Student: Which surface of the target does this nanobody cover? The target is an ASCH domain-containing protein, or possibly one domain of it.

Target sequence: MKNLQLAVKSEYFDAIKSGEKTEEYRLVNDYWWERLVGRDFDRLIITKGYPKRDDESRRIECKYRGYEIKEITHPHFGSEPVEVFSIKVEL

Starting nanobody: QVQLQESGGGLVQPGGSLRLSCAASGSTSSLSANGWYRQAPGKQRELVAAITILGVTFYADSVKGRFTISRDNAKNTVYLQMNSLKPEDTAVYYCTALYRSRWRLYWGQGTQVTVSS

Tutor: It covers a helical stretch bearing the target's D30 and W33, the loop at V37 and G38, and strands carrying Y67 to E71 and E83. Numbering runs sequentially along each chain, without an antibody scheme. Every structure and outcome here is a computed prediction, with no assay behind it.

Student: The first round changes the binder's CDR2: T to Q at position 52 and L to I at position 54. T52 hydrogen-bonds to the target's E83, and L54 rests against E71 and E83. What happens?

Tutor: The modelled interface deteriorates sharply, with no reliable placement for the nanobody. Longer glutamine may misplace the hydrogen bond, or isoleucine may fit poorly.

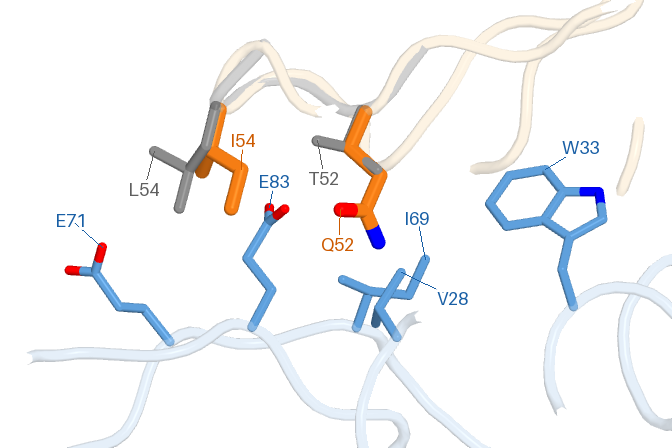
T to Q at position 52 and L to I at position 54, overlaid on the earlier pose near E71 and E83, with old side chains gray, new ones orange and target residues blue. In every panel, a dashed line is a polar contact in that particular model; only those that persist from model to model count as bonds in the text.

Student: In CDR3, what about L to K at position 98, W to Q at position 103 and L to H at position 105? L98 touches the target's Y67 and I69, W103 lies on Y64, G66 and Y67, and L105 covers V37 and G38.

Tutor: These are predicted to diminish binding greatly, and no trustworthy pose emerges. Polar side chains probably cover these largely nonpolar spots badly.

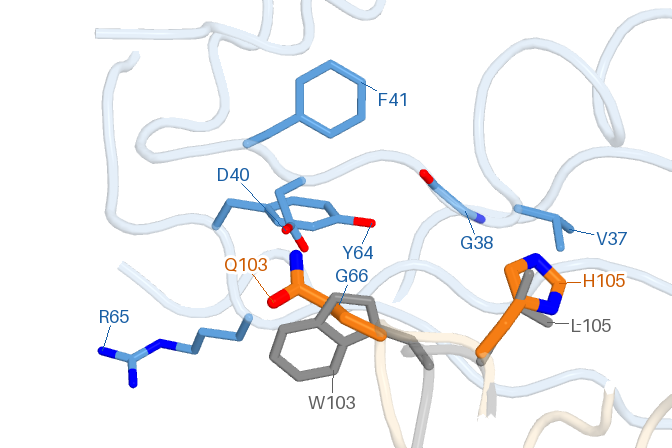
W to Q at position 103 and L to H at position 105, overlaid on the earlier pose near V37, G38 and Y64.

Student: Next come V to T at position 56 and R to E at position 104. V56 grazes the target's E83, and R104 forms a salt bridge with D40.

Tutor: The modelled interface holds about level, so the start remains the running best. T56 hydrogen-bonds to E83 while E104 finds no lasting partner; gain and loss may cancel.

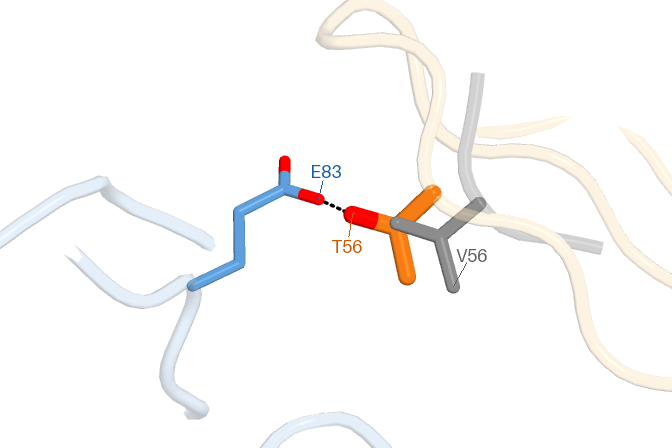
V to T at position 56, beside the target's E83.

Student: And L to R at position 54 with F to I at position 58? L54 contacts the target's E71 and E83, while F58 lies across V28, N29, D30 and W33.

Tutor: The modelled interface improves, making this the running best. R54 keeps leucine's packing and adds a salt bridge to E83, and I58 holds N29, D30 and W33. A positive charge plausibly suits those glutamates, but either replacement could be responsible.

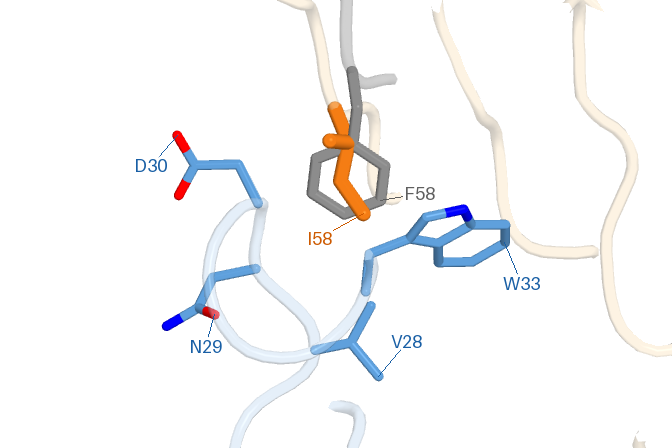
F to I at position 58, with the target's V28, N29, D30 and W33.

Student: Then R to L at position 54 and R to G at position 100? These arginines form salt bridges with the target's E83 and E68, respectively.

Tutor: Predicted binding hardly moves, and the running best stays. L54 still packs against E71 and E83, and G100 only brushes Y67 and E68. Neither bridge seems essential, which hints that I58 mattered in the previous round.

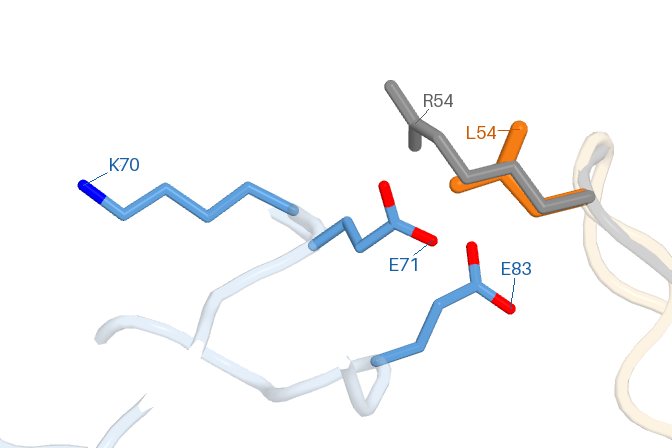
R to L at position 54, near the target's E71 and E83.

Student: How about R to N at position 54 and I to R at position 58? R54 pairs with the target's E83, and I58 sits on N29, D30 and W33.

Tutor: A steep deterioration of the modelled interface follows, leaving the pose uncertain. Asparagine may cover the glutamates poorly, and arginine may be costly to bury beside W33.

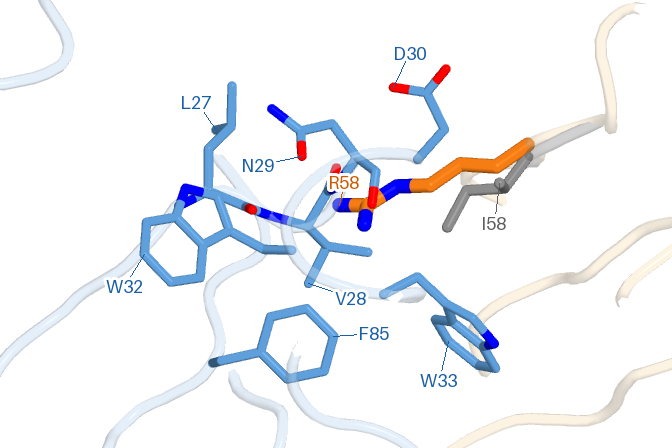
I to R at position 58, overlaid on the earlier pose near D30 and W33.

Student: This round has S to L at position 101 and L to S at position 105. S101 now lacks a stable contact, while L105 covers the target's V37 and G38.

Tutor: The pair is predicted to diminish binding severely, with no dependable pose. Small, polar serine probably leaves V37 exposed, though L101 could also interfere.

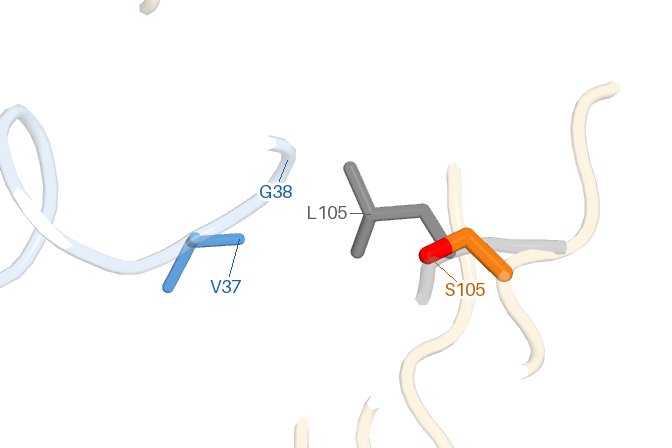
L to S at position 105, by the target's V37 and G38.

Student: What of T to I at position 52, R to E at position 100 and L to Y at position 105? T52 hydrogen-bonds to the target's E83, R100 pairs with E68, and L105 touches V37 and G38.

Tutor: The modelled interface deteriorates. I52 packs against V28, W33 and I69 but cannot hydrogen-bond to E83, E100 has no firm contact, and Y105 keeps leucine's partners. The lost polar interactions may contribute, as may contacts lost elsewhere with Y64, Y67 and I69.

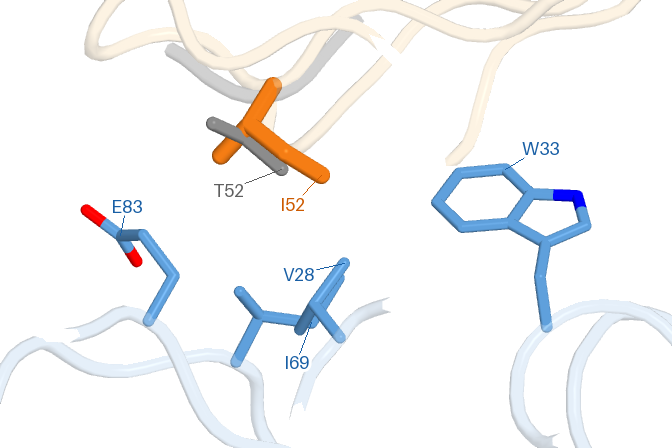
T to I at position 52, among the target's V28, W33, I69 and E83.

Student: Take A to Y at position 50, R to N at position 54 and R to E at position 104. A50 sits against the target's W33, R54 pairs with E83, and R104 with D40.

Tutor: Together they are predicted to diminish binding drastically, and the nanobody has no convincing placement. E104 was tolerated earlier, so I suspect tyrosine crowding W33, or the short N54.

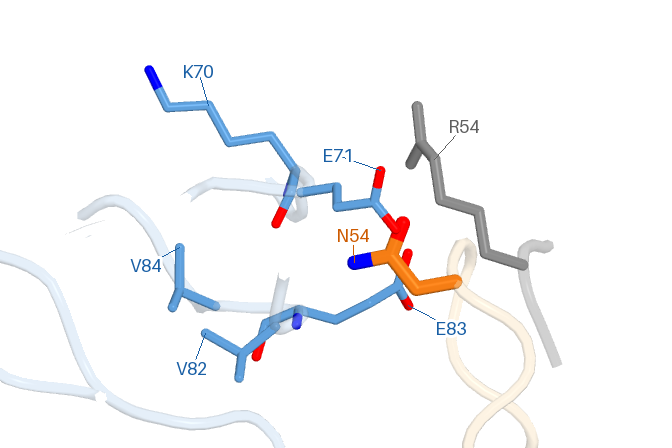
R to N at position 54, overlaid on the earlier pose near E71 and E83.

Student: Suppose we have A to S at position 50, against the target's W33, and R to F at position 54, against E71 and E83?

Tutor: The modelled interface deteriorates badly, without a credible pose. Serine may bury an unpaired hydroxyl beside W33, and a rigid ring may suit the glutamates poorly.

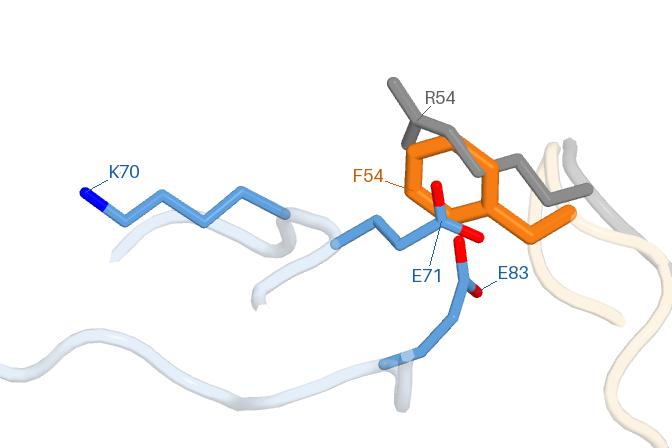
R to F at position 54, overlaid on the earlier pose near E71 and E83.

Student: What about A to P at position 33, in CDR1, and L to F at position 105? The binder's A33 touches the target's W33, and L105 meets V37 and G38.

Tutor: These are expected to diminish binding greatly, and the pose is unresolved. Proline may distort the backbone. Tyrosine at 105 kept its contacts, so ring size alone is a weaker explanation.

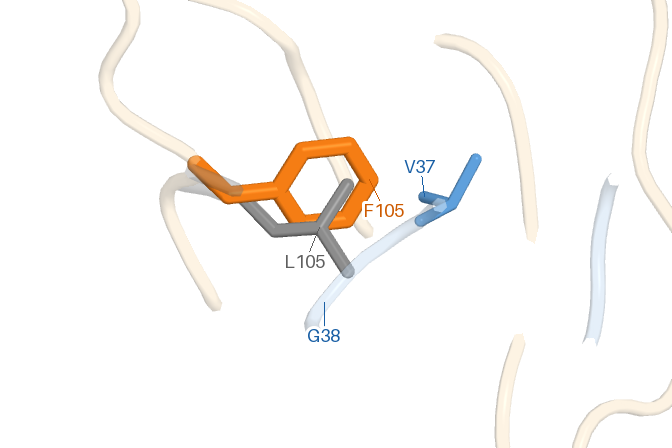
L to F at position 105, overlaid on the earlier pose near V37 and G38.

Student: Now S to L at position 30 and V to T at position 56. S30 has no regular partner, and V56 leans on the target's E83.

Tutor: This pair is predicted to boost binding and becomes the running best. T56 hydrogen-bonds to E83, while L30 makes no steady contact. The binder's T52 gains I69 as S32 loses it, and I58 reaches V28. Threonine adds a hydroxyl in valine's shape, a likely benefit, though L30 may help indirectly.

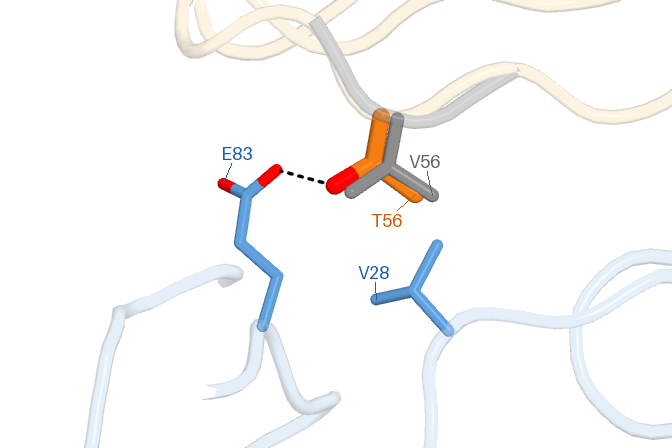
V to T at position 56, with the target's V28 and E83.

Student: Consider T to I at position 52, R to M at position 54 and S to T at position 101. T52 touches the target's I69 and hydrogen-bonds to E83, R54 pairs with E83, and S101 is unengaged.

Tutor: The modelled interface deteriorates heavily. I52 contacts V28, W33, I69 and E83, M54 lies against E71 and E83, and T101 skims E68. Extra packing apparently cannot make up for the hydrogen bond and salt bridge to E83.

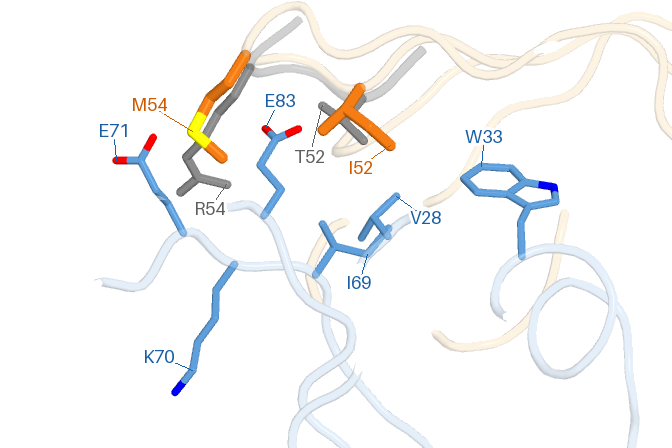
T to I at position 52 and R to M at position 54, around the target's W33, I69, E71 and E83.

Student: And R to K at position 54 with R to W at position 100? R54 spans the target's E71 and E83, and R100 now simply rests on E68.

Tutor: They are predicted to diminish binding. K54 touches only E83, without a salt bridge, while W100 packs against E68 and hydrogen-bonds to it. Positive charge alone seems insufficient at 54, though the tryptophan may share the blame.

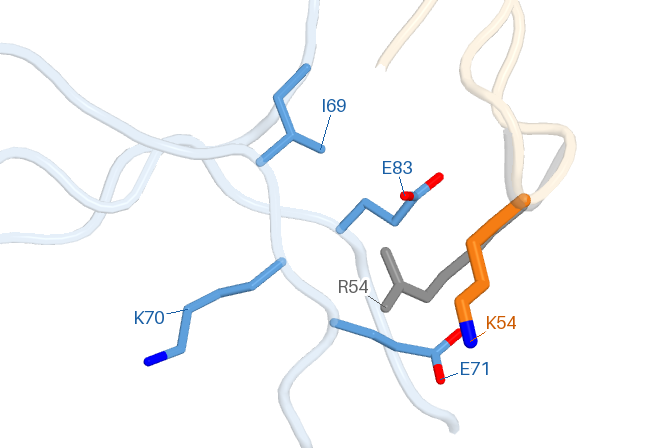
R to K at position 54, near the target's E71 and E83.

Student: Next are A to M at position 33 and I to W at position 58. Both old residues touch the target's W33, and I58 also meets V28, N29 and D30.

Tutor: The modelled interface deteriorates steeply, and no pose can be trusted. Both side chains grow, probably overfilling the space around W33.

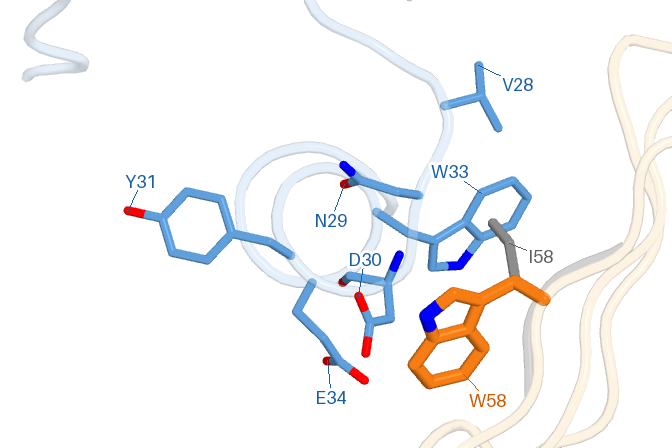
I to W at position 58, overlaid on the earlier pose near D30 and W33.

Student: What about S to A at position 32, Y to L at position 99 and R to E at position 104? S32 just brushes the target's I69, and the others currently hold no steady contact.

Tutor: Here the modelled interface improves, and all three replacements enter the running best. None engages the target steadily, but the binder's W103 shifts from Y64 and G66 toward E68 and I69, and T52 loses I69. CDR3 may settle differently; direct contacts do not explain the gain.

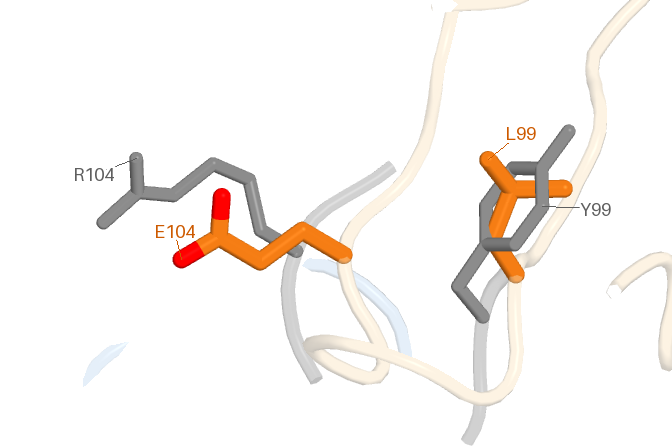
R to E at position 104 and Y to L at position 99, with no target residue close enough to draw.

Student: Then A to Y at position 33, against the target's W33, and W to L at position 103, along Y67, E68 and I69?

Tutor: That is predicted to diminish binding substantially. Y33 touches W33 and V37, while the binder's L98 trades V37 for Y67 and R54 gains a salt bridge with E71. L103 reaches only G66, so leucine probably cannot match tryptophan's broad cover, and tyrosine may displace L98.

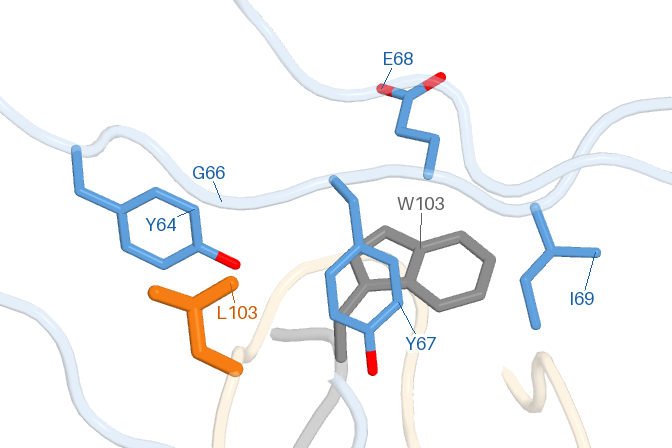
W to L at position 103, by the target's G66, Y67, E68 and I69.

Student: How do R to Y at position 54 and I to F at position 58 fare? R54 contacts the target's E71 and E83, and I58 covers V28, N29, D30 and W33.

Tutor: The modelled interface deteriorates. Y54 packs against K70 and E83, giving up E71 and the salt bridge, which may be the cost. F58 keeps the same partners, though it may fit less snugly.

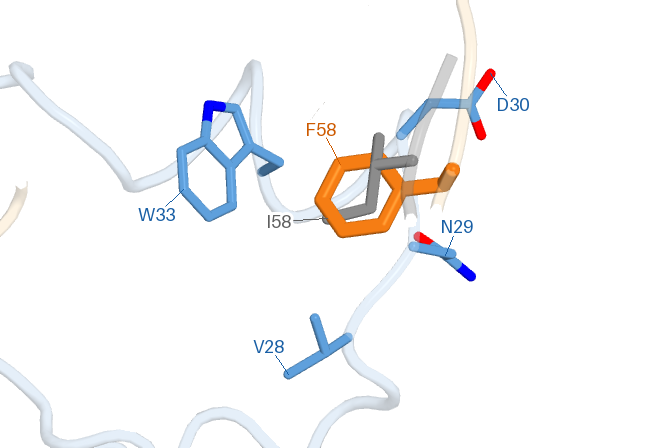
I to F at position 58, over the target's V28, N29, D30 and W33.

Student: And I to V at position 58, S to P at position 101 and R to S at position 102? I58 covers that same target patch, and the others have no lasting contacts.

Tutor: These are predicted to diminish binding sharply. V58 retains its partners, and P101 and S102 stay unengaged. The binder's L105 loses G38, while L47 and W103 gain hydrogen bonds to E34 and Y67. The contacts hardly explain such a drop; proline may reshape CDR3.

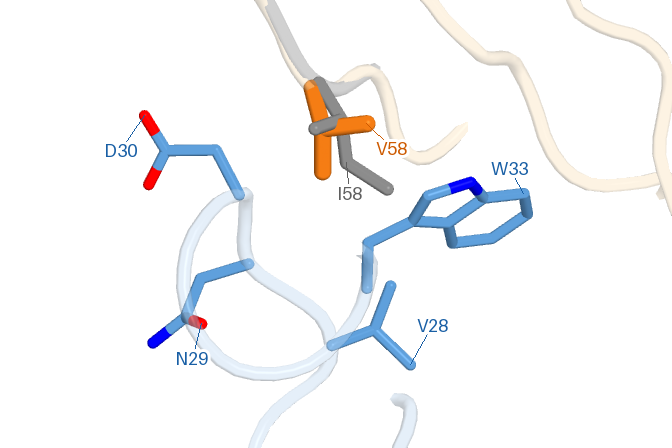
I to V at position 58, against the target's V28, N29, D30 and W33.

Student: Which design is best overall?

Tutor: The one from round 16, carrying L30, A32, R54, T56, I58, L99 and E104. Its modelled interface improves greatly on the start, though the prediction is only moderately confident.

Final sequence: QVQLQESGGGLVQPGGSLRLSCAASGSTSLLAANGWYRQAPGKQRELVAAITIRGTTIYADSVKGRFTISRDNAKNTVYLQMNSLKPEDTAVYYCTALLRSRWELYWGQGTQVTVSS

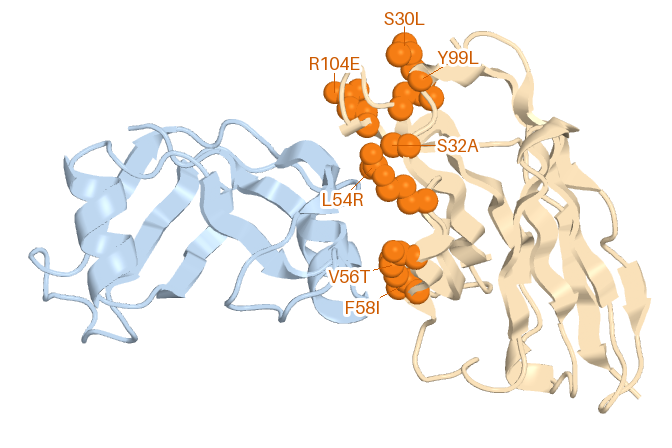
The final complex, with the target pale blue, the binder pale orange and side chains that differ from the start as orange spheres.

Student: So what does this target want from a binder?

Tutor: The predictions favor surrounding the target's W33 with small alanines at binder positions 33 and 50 and a medium hydrophobic isoleucine at 58, supported by framework L47 and Y37. At the target's E83 they favor short hydroxyl donors at 52 and 56, with arginine at 54, where leucine also seems tolerated. In CDR3 they favor a broad tryptophan at 103 along the target's Y67 to I69, and leucines at 98 and 105 over V37.

They disfavor bulk crowding W33, polar replacements for those hydrophobic contacts, and losing the hydroxyl at 52, while salt bridges to E68 and D40 appear dispensable. Since replacements always come in groups, each individual preference remains an inference.